Client: Here is my target, a putative Se/S carrier protein-like domain-containing protein from Syntrophomonadaceae: MDKSLFRTNDYCLFTFGSTSHALKAEAHLKRIGANFITIPTLREISASCGLSIKMYCDNREAYYCSIKENNILVDGVYHVTKRGNKLELQKIEGK

My starting nanobody is: EVQLVESGGGLVQAGGSLRLSCVASGITISKNLMAWYRQPPGNERDWVATIFKSWISLADSVKGRFTVSRDNAKNTLYLQMNSLEPEDTATYYCWDLKDNIWGQGTLVTVSS

Computed backbone of the complex, before any changes:
């Protein structure tokens, strides 16, 4: 478990359209030894599923590609930056 | 046809080193997510390391002792094992995620 990832204010998120895909993504990422945590979906994001996967952004392409190869659907990819009380959210298209 | 062949296993004293190789055919290892697993005698397979493009991850039990790398010209995946302990005794396998293909494994025995 990477305690630094819990605390980071600059990270990337995968969101999901269903709990089924979120849980499959979690199991997949655990199996391959990915460095991630599962968090409640941010209130600022409109998503069908309340679970999201948080990771360092440098890892997002590798994790996304491996998830796609396993037929797990990611609804959205976001870059999140928190500065004080401000949350900046940028949706990343096509990865 | 995808084929993975591990080699480099053997008997080594505790504190010693070994380098395992996994030669691939039918895939280009630099484009695939590749992993090392090990199966200790009488136990289930345990994840050891993953490499995909520039991303590398190692199990906590081997961090600082093992490194993973590849030689794209030889289409070969490596596992460098240093400071070996008896608990590292296992059959080591390489794994190709995309095709769900395993090699036949190479046995590593670490004596005290």
């Amino acid at each position: 478990m990477d305690k630094s990832l819990f605390r980071t204010n600059d990270y990337c998120l995968f969101t999901f359209g269903s709990t089924s895909h979120a849980l499959k993504a979690e199991a997949h990422l655990k199996r391959i030894g990915a460095n991630f945590i599962t968090i409640p979906t941010l209130r600022e994001i409109s998503a069908s599923c309340g679970l999201s996967i948080k990771m360092y952004c440098d890892n997002r392409e590798a994790y996304y590609c491996s998830i796609k190869e396993n037929n797990i659907l990611v609804d959205g990819v976001y870059h999140v930056t928190k500065r004080g009380n401000k949350l900046e959210l940028q949706k990343i298209e096509g990865k | 046809e995808v084929q993975l062949v591990e080699s480099g296993g053997g008997l080594v004293q505790a504190g010693g080193s070994l380098r395992l190789s996994c030669v691939a055919s039918g895939i280009t290892i630099s484009k695939n997510l590749m992993a090392w697993y090990r199966q200790p005698p009488g136990n289930e397979r345990d994840w050891v390391a993953t490499i995909f493009k520039s991303w590398i991850s190692l199990a906590d039990s081997v961090k600082g002792r093992f490194t993973v790398s590849r030689d794209n010209a030889k289409n070969t995946l490596y596992l460098q094992m240093n400071s070996l302990e008896p608990e590292d005794t296992a059959t080591y396998y390489c794994w190709d995620l995309k095709d769900n293909i395993w090699g036949q494994g190479t046995l590593v025995t670490v004596s005290s």

How does it sit?

Consultant: Every structure and binding effect we discuss is computed, not measured. Numbering runs sequentially along each chain, not by an antibody scheme.

The binder's Tyr37, Thr50 and Ser57 hydrogen-bond to the backbone of target Arg31, Ile32 and Gly33, respectively, where a helix runs into a loop. Binder Leu33, Trp47, Trp95 and Leu97 lie against that stretch and nearby target His28. In CDR2, Phe52 and Trp55 reach another target helix around Ala62.

Client: Binder Lys53 grazes target Glu61 and Cys65, and Lys98 grazes target Glu69. Before I order K53M with K98A, does the pair hurt binding?

Consultant: Yes, predicted binding suffers, and no reliable pose emerges. Removing positive charges near glutamates may cost some attraction.

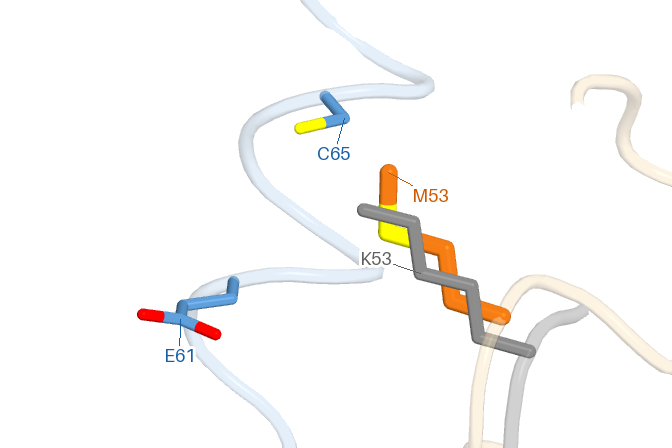
K53M near target Glu61 and Cys65, with the old side chain gray, the new one orange and target residues blue. Each close-up shows one of several predicted models, with close polar atoms joined by dashes; the text counts only contacts that most of the models share.

Client: Leu33 touches target Ile32, while Trp55 spans target Ile32 to Ala34, Ala62 and Tyr63. Do L33N and W55V make a better binder?

Consultant: No, a worse one in the prediction, with its placement uncertain. Both mutations plausibly reduce the nonpolar cover over Ile32.

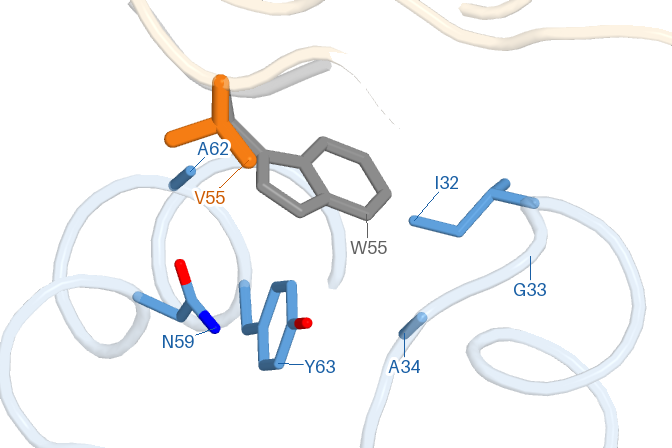
W55V laid onto the earlier pose, near target Ile32, Gly33, Ala62 and Tyr63.

Client: Trp95 rests against target Arg31. With W95T, plus W55R replacing that spanning tryptophan, does the binder hold on as well?

Consultant: No, it is predicted to hold on less well, and has no dependable pose. The broad rings may offer surfaces that these replacements cannot.

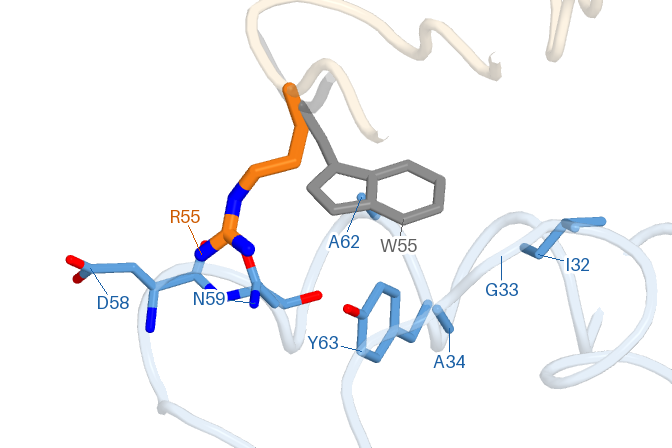
W55R laid onto the earlier pose, near target Ile32, Ala34, Ala62 and Tyr63.

Client: Phe52 meets target Ala62 and Cys65. Might F52A, with K98N at the lysine near target Glu69, weaken binding?

Consultant: Yes, weaker binding is expected. The geometry is uncertain, but alanine probably leaves a gap against the helix.

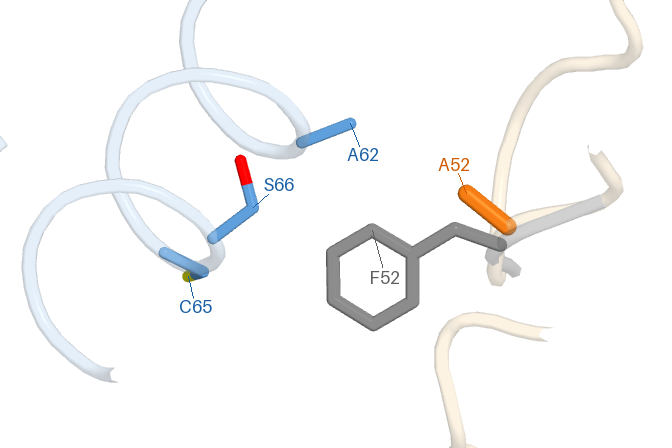
F52A laid onto the earlier pose, near target Ala62, Cys65 and Ser66.

Client: L33P changes the leucine on target Ile32, and K53R the lysine skimming target Glu61 and Cys65. Do they hurt?

Consultant: Yes, modelled binding suffers, so the start remains the best design so far. No clear pose forms; proline might distort CDR1.

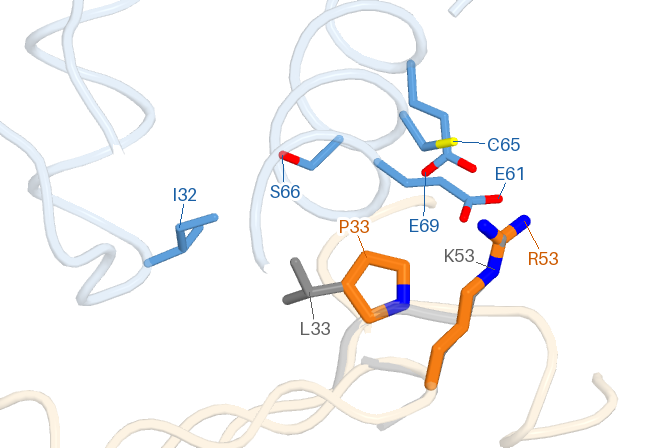
L33P and K53R laid onto the earlier pose, near target Ile32, Glu61 and Cys65.

Client: Suppose K53R comes instead with D99N, at an aspartate without lasting target contact. Is that a better binder?

Consultant: Yes, it is predicted to be, and both mutations carry forward. Arg53 lies against target Cys65, while Asn99 stays uninvolved. Binder Thr50 and Phe52 gain packing against target Ile32 and Ser66, respectively. Arginine's broad tip may help, which would point to proline as the previous design's problem, though neither is isolated.

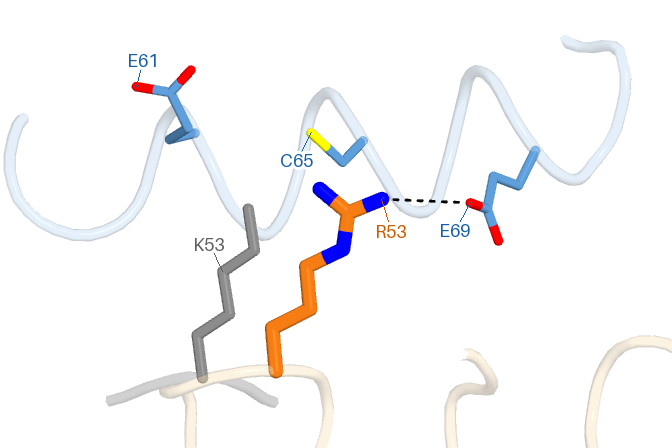
K53R near target Glu61, Cys65 and Glu69.

Client: Leu97 now touches target His28 and Asn70, and Leu33 still meets target Ile32. Does the L33T, L97H variant hold on as well?

Consultant: No, its predicted hold is far poorer than that of the best design so far, with no trustworthy pose. Either leucine's lost packing could be responsible.

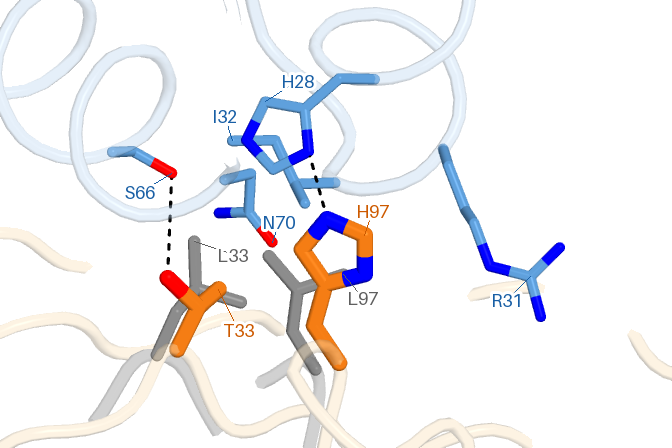
L97H and L33T near target His28, Ile32 and Asn70.

Client: Might L97N at that same leucine, with I56K at a position lacking steady contact, make a weaker binder?

Consultant: Not weaker; predicted to be stronger, in fact, and both are kept. Asn97 hydrogen-bonds to target Asn70, while Lys56 finds no regular partner. A small amide may suit this polar edge, although the lysine could contribute too.

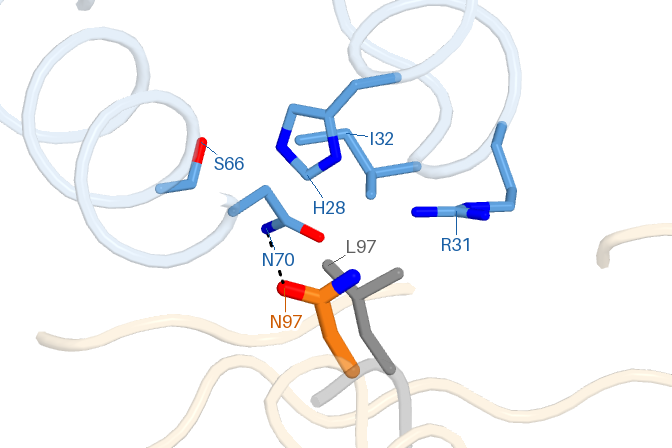
L97N near target His28, Ser66 and Asn70.

Client: Before I order L33E and R53Y, replacing the contacts with target Ile32 and Cys65, do they hurt?

Consultant: Yes, computed binding suffers badly, and the placement is unresolved. A charge against nonpolar Ile32 is probably costly, and tyrosine removes a positive charge near an acidic helix.

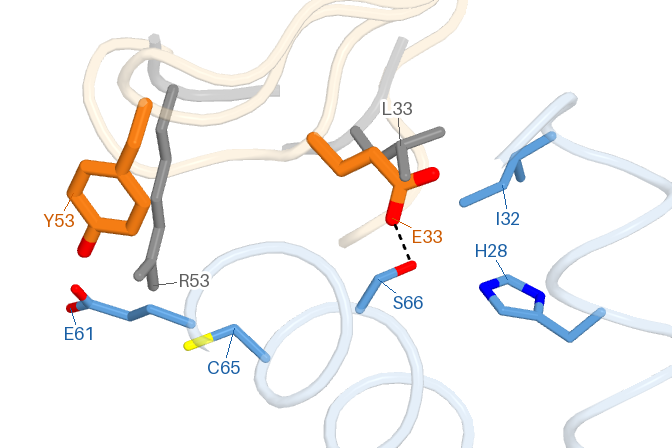
L33E and R53Y near target Ile32, Glu61 and Cys65.

Client: Ser57 bonds to the backbone of target Gly33, and Leu58 has no stable contact. Do S57F and L58Y make a better binder?

Consultant: Yes, a far better one by prediction, and both carry forward. Phe57 trades that bond for packing against target Ala62 and Tyr63; Tyr58 has no consistent partner. Binder Trp47 gains a bond to the backbone of target Ile32, and target Glu69 gains contact with Phe52 and a salt bridge with Arg53. Meanwhile Phe52 leaves target Ala62, and Trp55 leaves target Ile32 and Gly33. The ring at 57 may reseat CDR2 on nonpolar surface, but the credit belongs to the pair.

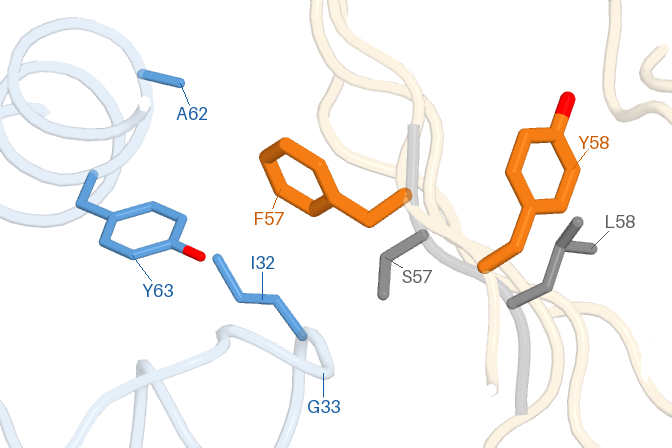
S57F and L58Y near target Ile32, Gly33, Ala62 and Tyr63.

Client: Phe52 now lies along target Cys65, Ser66 and Glu69, and Asn97 bonds to target Asn70. Does the F52Y, N97D variant hold on as well?

Consultant: No, it is predicted to hold on far less well. Yet Tyr52 keeps that packing and adds hydrogen bonds to Glu69 and the Cys65 backbone, and Asp97 still bonds to Asn70. The contacts don't explain the loss. Burying a hydroxyl, or adding negative charge near Glu69, might.

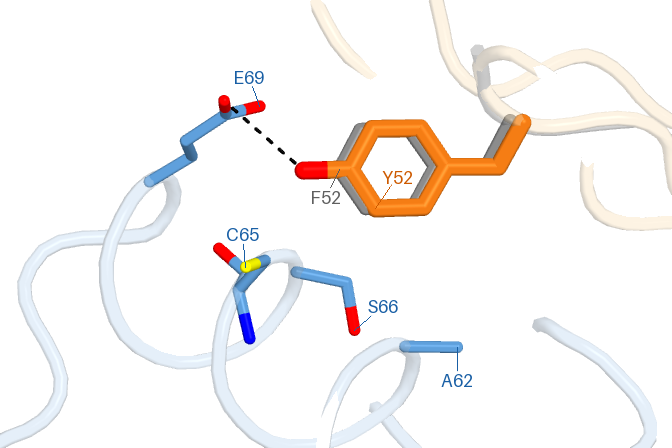
F52Y near target Cys65, Ser66 and Glu69.

Client: In the best design so far, Asn100 hydrogen-bonds to target Arg31. Might N100S, with L33E at the Ile32 contact, weaken binding?

Consultant: Yes, it is expected to be much weaker, with no convincing pose. Glutamate is again suspect, though serine may also fall short of Arg31.

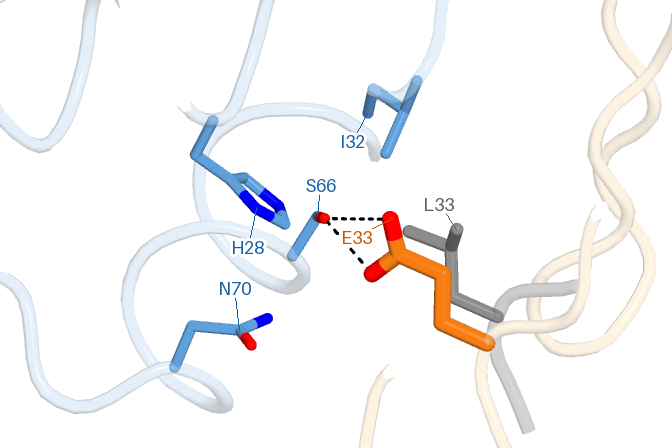
L33E near target His28, Ile32 and Asn70.

Client: F52V shrinks the ring on the target helix, and N97S shortens the partner of target Asn70. Do they hurt?

Consultant: Yes, predicted binding suffers greatly. Without a settled pose, I can only infer that the shorter side chains fail to reach.

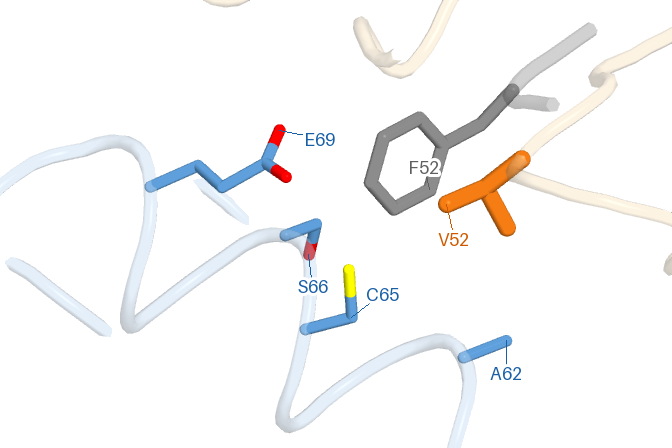
F52V near target Cys65, Ser66 and Glu69.

Client: Do L33F and N100P, at the contacts with target Ile32 and Arg31, improve the binder?

Consultant: No, it is modelled as far worse and cannot be placed reliably. Phenylalanine may be too bulky, while proline loses the amide and could bend CDR3.

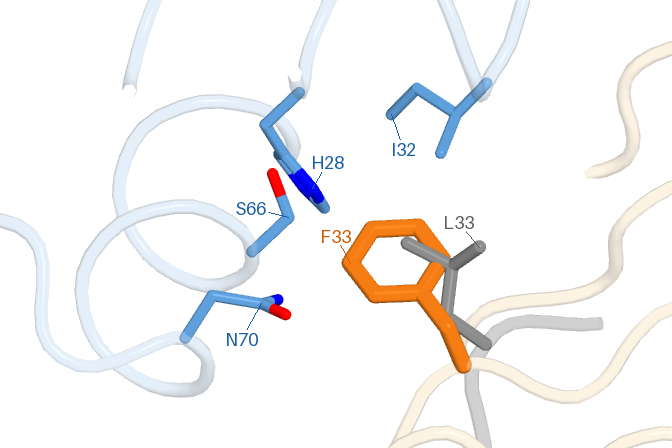
L33F near target His28, Ile32 and Ser66.

Client: Ser54 has no persistent contact. With S54E, plus N97G at the partner of target Asn70, does the binder hold on as well?

Consultant: No, its predicted hold is weaker. Neither new residue engages the target steadily. The lost hydrogen bond is a plausible cause, as is the added negative charge.

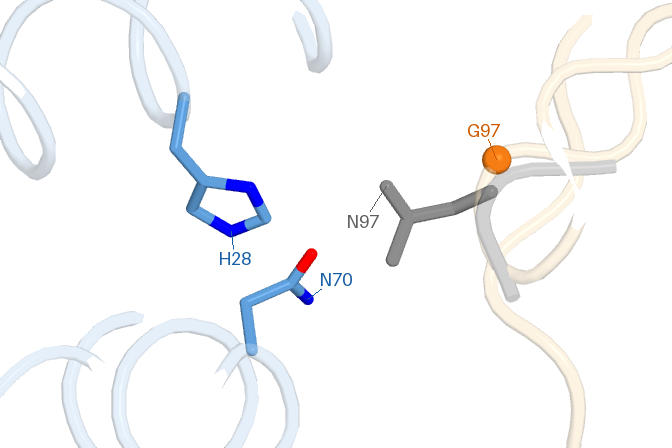
N97G near target His28 and Asn70.

Client: Trp55 now covers target Glu61, Ala62 and Cys65. Might W55Y, with N97H at the Asn70 contact, make a weaker binder?

Consultant: Yes, much weaker in the prediction, with its pose in doubt. Tyrosine may cover too little, or histidine may fit poorly where asparagine sits.

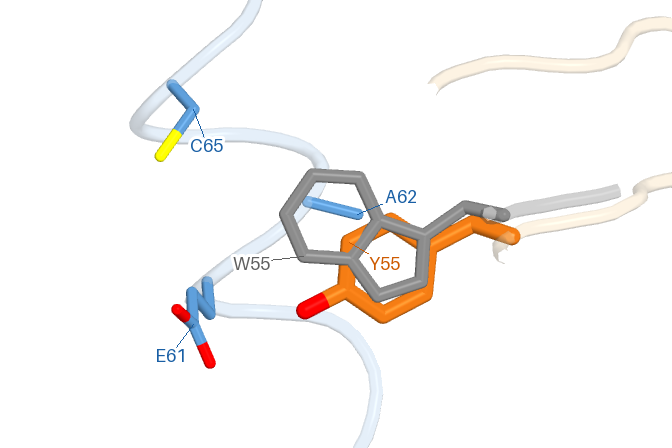
W55Y near target Glu61, Ala62 and Cys65.

Client: Which design is best overall?

Consultant: The one carrying K53R, I56K, S57F, L58Y, L97N and D99N. It is predicted to bind far better than the start, with a confidently modelled interface.

Its sequence is: EVQLVESGGGLVQAGGSLRLSCVASGITISKNLMAWYRQPPGNERDWVATIFRSWKFYADSVKGRFTVSRDNAKNTLYLQMNSLEPEDTATYYCWDNKNNIWGQGTLVTVSS

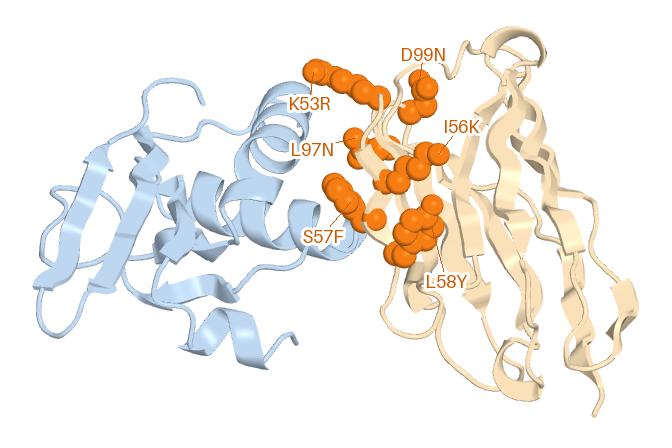
The final complex, with the target pale blue, the binder pale orange and side chains that differ from the start as orange spheres.

Client: So what does this target want from a binder?

Consultant: The predictions favor aromatic cover along the target helix from Glu61 to Glu69, supplied by binder Phe52, Trp55 and Phe57, with Arg53 pairing with Glu69. Around target Arg31 and Ile32, they favor a medium-sized nonpolar side chain, Leu33, beside the rings of Trp47 and Trp95, while Tyr37, Trp47 and Thr50 bond to the target backbone. In CDR3, the neutral amides Asn97 and Asn100 suit target Asn70 and Arg31.

They disfavor designs that replace Leu33, shrink the contacting rings, add a hydroxyl to Phe52 or introduce acidic residues near the interface, and extra hydrogen bonds alone guarantee nothing. Because the mutations all come in pairs, each preference at a single position remains an inference.